# Nanobody variants against a Chryseolinea DUF3828 domain-containing protein

Target, the DUF3828 domain-containing protein from Chryseolinea: MKTTVITFAALSLSLTAFVSNPMVTEKTITTATSEQMAERVVSALRESSAEHYASLFPTVSDFHAVMEESAEIYGSSLQDAQSEFERTYHANLLPAVKASFESLLERGKEKGIDWKSIRYVGIELTENTSERFGAVPVTIVFASGAKEYRIKMDRAMVLDGQWKVSQFLKLV

Starting nanobody, numbered sequentially rather than by an antibody scheme: QVQLVESGGGLVQVGGSLRLSCVVSGSFFLLFDVGWYRQAPGKRREMVADIDRRGSTAYAGSVKGRFTISRDNAKKTSYLQMNNVKPEDTGVYYCRLEMFQDYWGQGTQVTVSS

Computed backbone of the complex, before any changes:
């Protein structure tokens, strides 16, 4: 009977490959989605909309899904941990995101940036290896009049193939 | 709130070994990457190593092969094992938890003596 050979090959390949998340790797991330994120950041700045800016960050639901990747480690405390994060997100993290945006707008005004008229120019990504995964330093380039400006974040996150703002932006 | 506490620093002779620990409070440890950074007097803080929530690692070229970063998710702790230390490894070592805003520990001094 040839069951041993078939079982060995089928079990090893199908189970391991099926459980992996091939859609969420640096190798599957396209430049187009990073430019979409950058253009939306510039749009939020042009609108001076903290709500629009905050919507570019990972949501509570996004983070809950990330926590579920470690469900076996959280065990019976998973739901409590998710509830604690949701409270911290709304009480601390989201307000800090909005405050950092307002600070960025004020600093830009001090440098003479006319936010209402800015234009997206481009995105600059640091070359990264596939083994590091996840976080990639990002610089967004925009123009106000004839002058170009740069805002930088040390890390952006990629969740389900979508680039998310995950750090406070700094005017360079 | 989130707190990070480093320990394990001290005096170590050239070629020796030292293990640093970073304990992270709260339930957020598993969500984020942990980084180790160092700052020598008069220099900028530089990355030494990091480890993602799934255990994948990256190292600065100056420490690769000598230092090992690890994490114990159940203990909410990251370790930096420093082997074959050199004088240029002297500095204050910090752990960093990368969230929307960065959280940093207080730092622990490592001094490599000849």
């Amino acid at each position: 009977m040839k069951t041993t050979v078939i079982t060995f090959a089928a079990l090893s390949l199908s189970l391991t490959a099926f459980v992996s998340n091939p859609m969420v790797t640096e190798k599957t991330i396209t430049t187009a989605t990073s430019e979409q994120m950058a253009e939306r950041v510039v749009s939020a700045l042009r609108e001076s909309s903290a709500e629009h800016y905050a919507s570019l960050f990972p949501t509570v639901s996004d983070f809950h899904a990330v926590m579920e990747e470690s469900a076996e480690i959280y065990g019976s405390s998973l739901q409590d941990a998710q509830s604690e994060f949701e409270r911290t997100y709304h009480a601390n993290l989201l307000p800090a995101v909005k405050a950092s945006f307002e600070s960025l707008l004020e600093r830009g005004k001090e440098k003479g940036i006319d936010w209402k008229s800015i234009r997206y120019v481009g995105i600059e990504l640091t070359e990264n290896t596939s083994e590091r995964f996840g976080a990639v330093p990002v610089t967004i380039v925009f123009a106000s009049g004839a002058k170009e400006y740069r805002i930088k974040m040390d890390r952006a996150m990629v969740l389900d193939g979508q680039w998310k703002v995950s750090q406070f932006l700094k005017l360079v | 709130q989130v707190q990070l506490v480093e320990s394990g620093g001290g005096l170590v002779q050239v070629g020796g070994s030292l293990r640093l620990s970073c304990v992270v409070s709260g339930s957020f440890f598993l969500l984020f990457d942990v980084g180790w950074y160092r700052q020598a007097p008069g220099k900028r803080r530089e990355m030494v190593a990091d480890i993602d929530r799934r255990g994948s690692t990256a190292y600065a070229g100056s420490v690769k092969g000598r230092f090992t970063i690890s994490r114990d998710n159940a203990k909410k702790t990251s370790y930096l094992q420093m082997n074959n230390v050199k004088p240029e490894d002297t500095g204050v070592y910090y752990c960093r938890l990368e969230m929307f805003q960065d959280y940093w520990g207080q730092g622990t001094q490592v001094t490599v003596s000849s």

All structures and binding outcomes here were computed from models of the complex, not measured.

## The CDR3 tip and CDR2

In round 1, Phe100Tyr, placed in CDR3 of the starting design, left predicted binding where it was. Phenylalanine had nestled in a largely hydrophobic patch including target Phe57, Phe63, Leu93, Val97 and Phe168. Tyrosine kept most of this packing, lost target Tyr89, and added hydrogen bonds to the backbone of target Pro58 and Ser166, without net benefit.

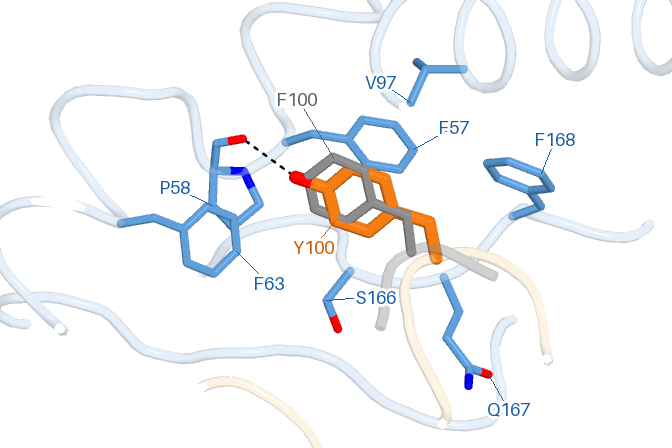
Phe100Tyr near target Phe57, Phe63 and Phe168, with the old side chain gray, the new one orange and target residues blue. Only one of the repeated predictions is pictured each time, with dashes for its possible hydrogen bonds; some don't hold up in repeat predictions, and the text doesn't count them.

For predicted binding, Ala58Glu in CDR2 was neutral in round 2. Alanine had made no lasting contact, whereas glutamate hydrogen-bonded to target Asn128 and Ser130. It also lay near the like-charged target Glu131, and binder Asp50 lost its salt bridge to target Arg132, so gains and costs may have cancelled.

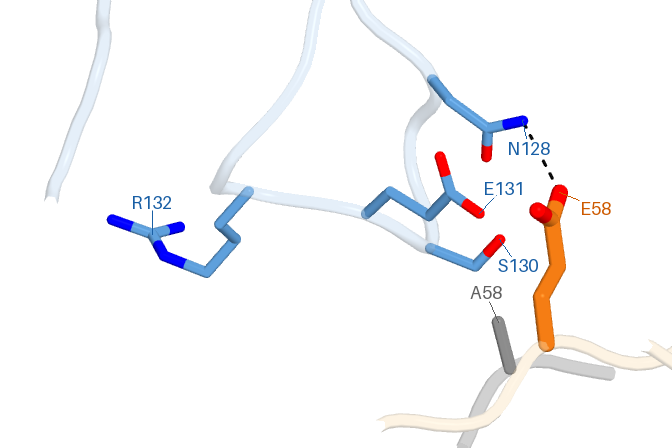
Ala58Glu beside target Asn128, Ser130, Glu131 and Arg132.

Round 3's swap, Arg54His in CDR2, rendered the binder about equally potent in the model. Arginine had formed a salt bridge with target Glu69, which histidine only grazed, suggesting that this charge pair contributed little.

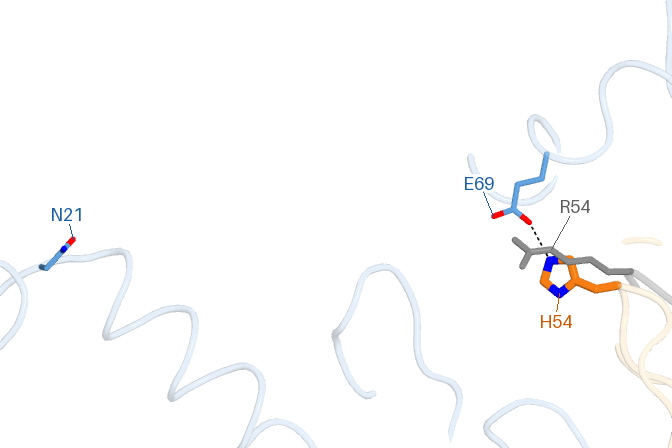
Arg54His with target Asn21 and Glu69.

When Asp50Tyr was put into CDR2 in round 4, predicted affinity held. A salt bridge to target Arg132 gave way to a hydrogen bond with target Arg155. The binder shifted, bringing its Met47 and Ala58 against target Phe133, and this new packing may have offset the lost charge pair. The starting design remained the best design so far.

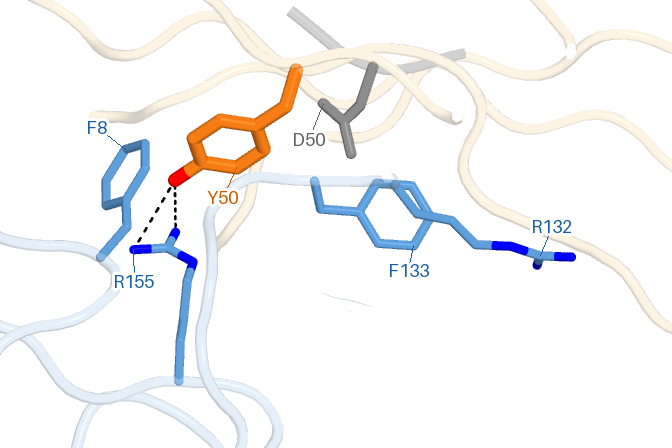
Asp50Tyr among target Arg132, Phe133 and Arg155.

## The helical face and neighbouring loop positions

Once Leu31Glu was introduced into CDR1 in round 5, the modelled interaction weakened. Leucine had packed against target Phe63, Val66, Met67 and Phe85. Glutamate kept only Met67 of these and hydrogen-bonded to target Tyr74, while binder Ser27 lost its hydrogen bonds to target Tyr74 and Glu84. A carboxylate was probably a poor match for this oily surface between helices, and the swap was dropped.

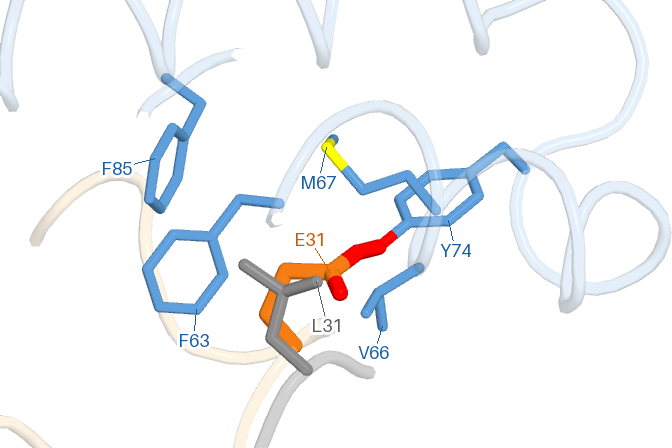
Leu31Glu with target Phe63, Val66, Met67, Tyr74 and Phe85.

All told, the Gln101Ser variant of round 6 was predicted to bind no differently. This CDR3 glutamine had rested on target Phe168, which the shorter serine merely brushed. Binder Phe100 also lost its backbone hydrogen bond to that residue, so neither contact appeared essential.

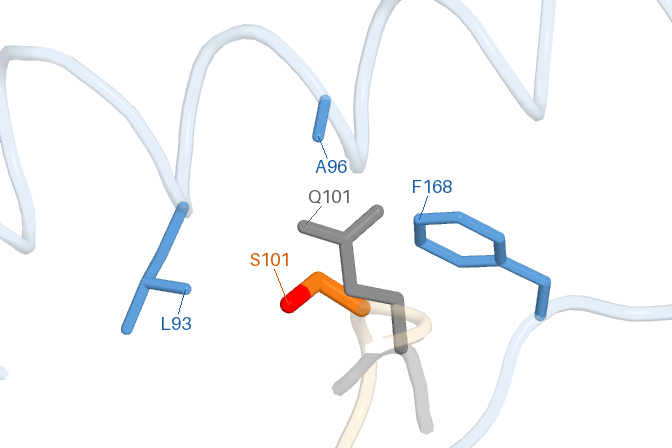
Gln101Ser near target Leu93, Ala96 and Phe168.

In round 7, Asp102Gln in CDR3 left computed binding essentially unmoved. Aspartate had scarcely reached target Gln167, and glutamine found no stable partner. Elsewhere, binder Glu98 settled against target Gln167 and binder Arg96 lost its salt bridge to target Asp154, at no evident net cost.

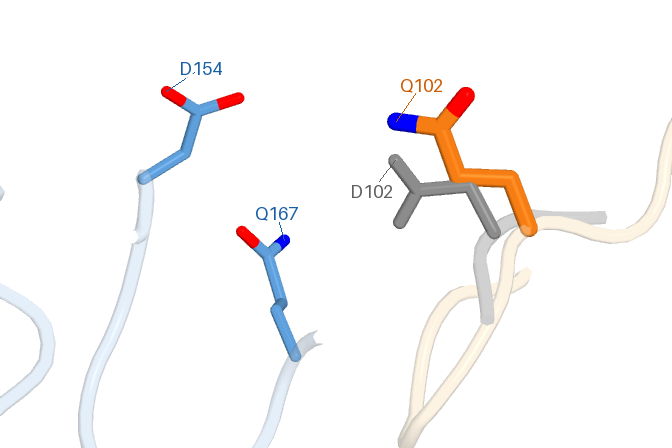
Asp102Gln with target Asp154 and Gln167.

Ser27His, tried in CDR1 in round 8, was neutral for predicted binding. Like serine, histidine packed on target Ala81 and hydrogen-bonded to target Glu84 and, through its backbone, to target Tyr74. The ring added packing on Glu84, but preserving the same polar links seemed to matter more than size.

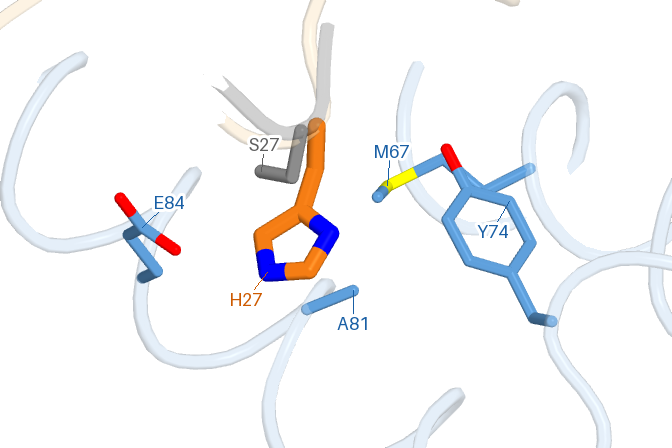
Ser27His beside target Tyr74, Ala81 and Glu84.

With Arg54Gly in round 9, the binder was expected to be about as potent as the best design so far. Removing this CDR2 side chain abolished the salt bridge to target Glu69 and put nothing in its place. As with histidine, the result suggested a dispensable bridge, perhaps because water competes well for such charges.

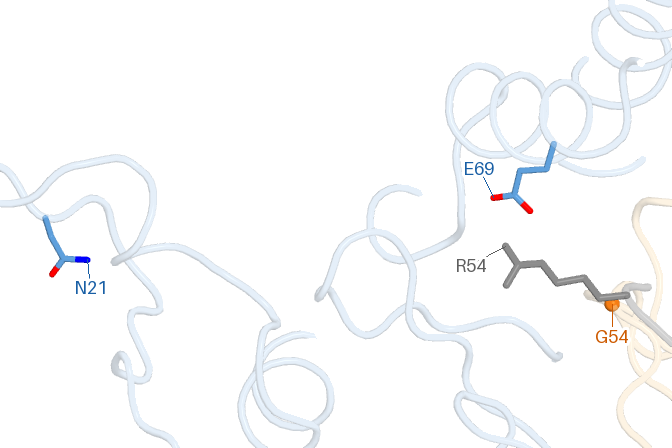
Arg54Gly with target Asn21 and Glu69.

When Leu31Val went into CDR1 in round 10, computed affinity held. Valine retained target Phe63 and Met67 but no longer reached target Val66 or Phe85, and binder Phe100 lost its backbone hydrogen bond to target Phe168. Set beside the glutamate result, this implied that nonpolar character counted for more than length here. No swap had yet been carried forward.

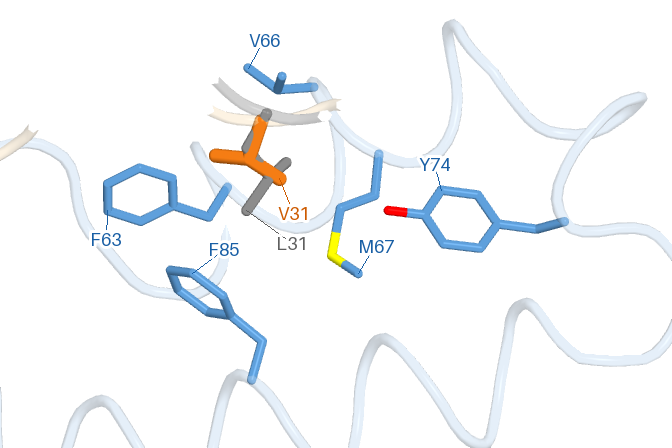
Leu31Val with target Phe63, Val66, Met67 and Phe85.

## Around target Arg132, Asp154 and Arg155

Once Glu98Ile was introduced into CDR3 in round 11, the predicted interaction strengthened. Glutamate had both packed on target Arg155 and formed a salt bridge with it. Isoleucine kept only the packing, and binder Arg96 now lay near that like-charged arginine. The contacts alone did not explain the gain. One possibility is that, with binder Asp33 already pairing with Arg155, a nonpolar neighbour was cheaper to bury than another acid. This variant became the best design so far.

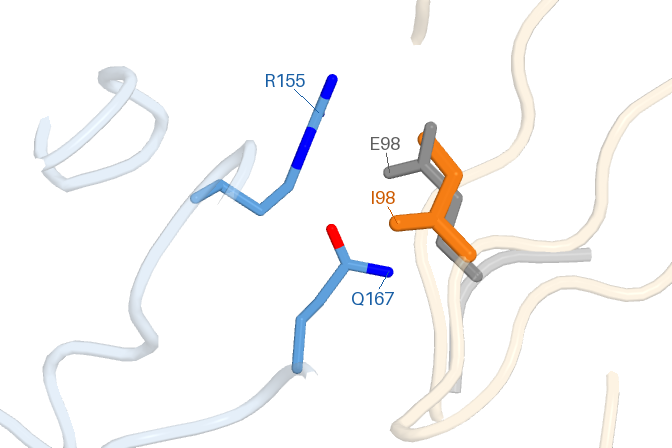
Glu98Ile beside target Arg155 and Gln167.

Overall, round 12's Arg96Asp variant was predicted to bind more weakly than the Ile98 design. The CDR3 arginine had bridged to target Asp154, whereas aspartate made no lasting contact. The binder moved, and its Phe100 lost contact with target Phe57. Since the bridge had disappeared harmlessly in round 7, the penalty may have come from placing an acid near Asp154 or from the wider movement. Arg96 was kept.

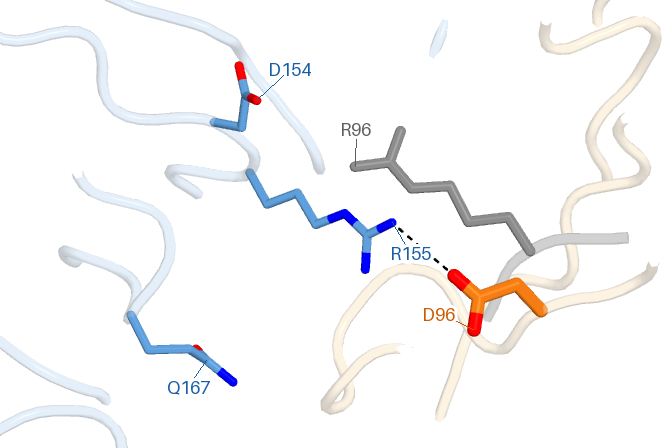
Arg96Asp with target Asp154, Arg155 and Gln167.

In round 13, Asp50Ser in CDR2 shifted predicted binding unfavorably. In the Ile98 design, this aspartate formed salt bridges with both target Arg132 and Arg155, while serine only skimmed target Phe133. The binder again changed position, and its Met99 lost a backbone hydrogen bond to target Gln167. Tyrosine had been tolerated here in the starting design, so serine may have offered neither the charge nor the reach to engage the arginines. Asp50 stayed.

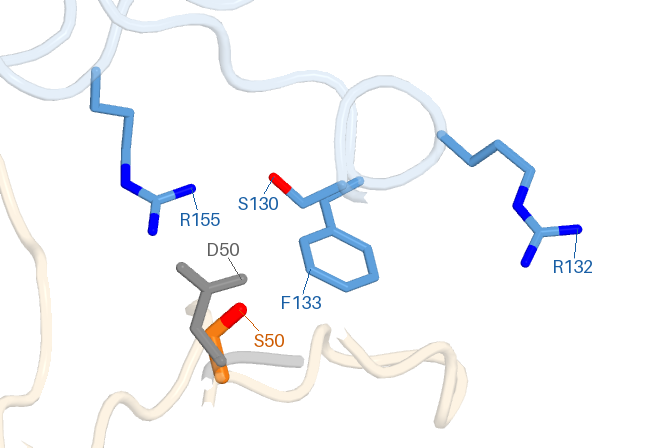
Asp50Ser among target Arg132, Phe133 and Arg155.

## The Phe168 patch and the interface edges

For modelled binding, Phe100Gln in CDR3 was beneficial in round 14. Glutamine kept packing on target Phe57 and Phe168 but gave up the ring's contacts with target Pro58, Phe63, Leu93 and Val97. Elsewhere, binder Asp33 gained packing on target Arg155 and binder Ser56 a hydrogen bond to target Arg132, while binder Arg96 was no longer close to Arg155. Salt bridges to target Glu69 and Glu131 were lost. The reduced local packing did not explain the gain, though a slimmer side chain may have let other regions seat better. Gln100 joined Ile98 in the best design so far.

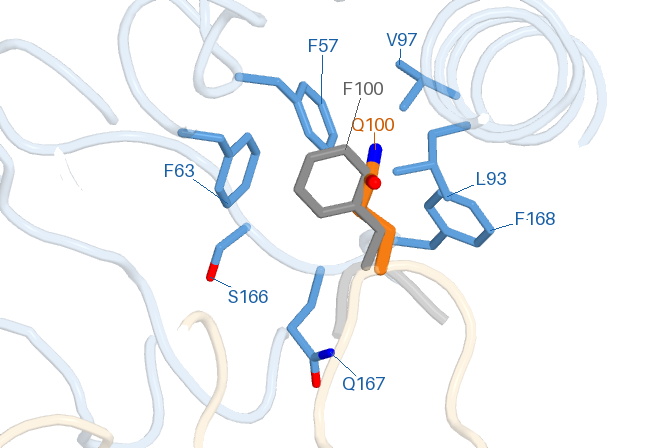
Phe100Gln with target Phe57, Phe63, Leu93, Val97 and Phe168.

Round 15's swap, Ala58Ser in CDR2, made the binder less potent in the model. Alanine had lightly touched target Arg132, and serine had no consistent partner. Binder Asp50 lost its salt bridge and binder Ser56 its backbone hydrogen bond to that arginine, and the bridge from binder Arg96 to target Asp154 also vanished. Serine may have unsettled this network without supplying new bonds, as glutamate had done in round 2. Ala58 was retained.

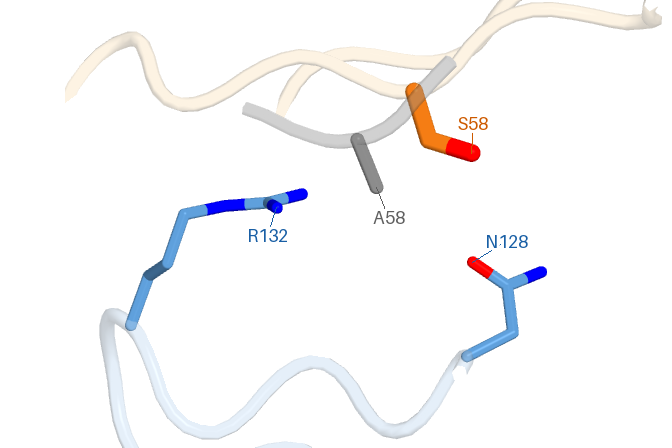
Ala58Ser near target Asn128 and Arg132.

When Leu30Val was placed in CDR1 in round 16, predicted affinity rose over that of the best design so far. Leucine had lain against target Ile73 and Tyr74, whereas valine lay against target Ser70 and Tyr74. The compact, branched side chain may have fitted this helix more closely, although the small change in contacts did not establish why. The swap was kept.

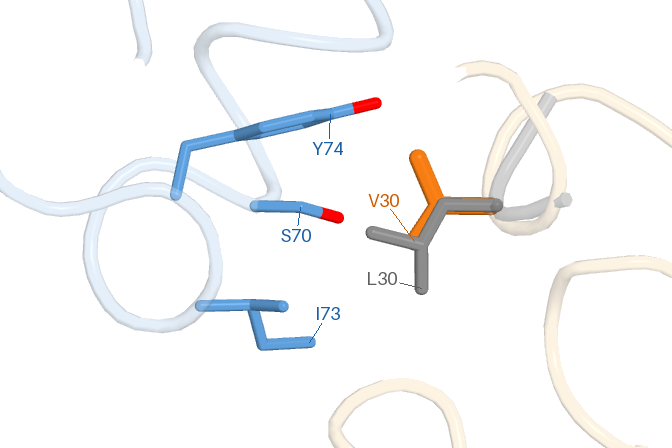
Leu30Val beside target Ser70, Ile73 and Tyr74.

## The assembled interface

The best design overall combined Leu30Val, Glu98Ile and Phe100Gln. It had a confidently modelled interface and was predicted to bind far better than the starting nanobody.

Its sequence: QVQLVESGGGLVQVGGSLRLSCVVSGSFFVLFDVGWYRQAPGKRREMVADIDRRGSTAYAGSVKGRFTISRDNAKKTSYLQMNNVKPEDTGVYYCRLIMQQDYWGQGTQVTVSS

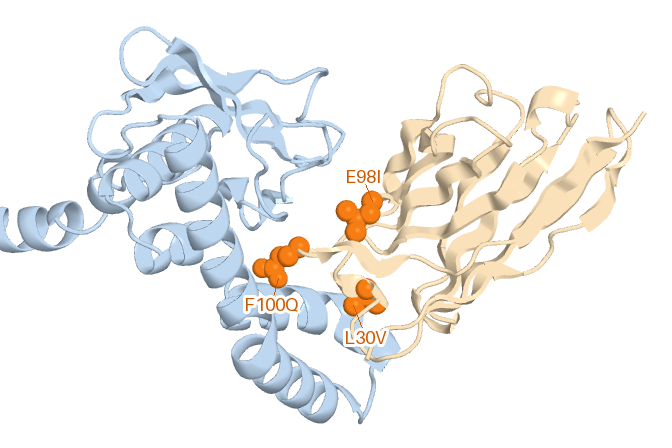
The whole final complex, with the target pale blue, the binder pale orange and side chains that differ from the start as orange spheres.

On the target's helical face, the predictions favored nonpolar CDR1 side chains: valine at binder position 30 against target Ser70 and Tyr74, and leucine or valine at 31 against target Phe63 and Met67. Binder Phe28 and Phe32 also packed on this face but were never varied. Serine or histidine at binder position 27 supplied hydrogen bonds to target Tyr74 and Glu84.

Around target Arg132 and Arg155, the favored arrangement paired binder Asp50 and the untested Asp33 with the positive charges, set a nonpolar Ile98 against Arg155, and kept binder Arg96 opposite target Asp154. At binder position 100, glutamine touching target Phe57 and Phe168 was preferred to phenylalanine, despite the ring's broader packing. Binder positions 54, 101 and 102 tolerated the swaps tried.

The predictions argued against acids at binder positions 31 and 96 and against serine at 50 and 58. Extra hydrogen bonds or salt bridges were not in themselves a reliable route to stronger predicted binding.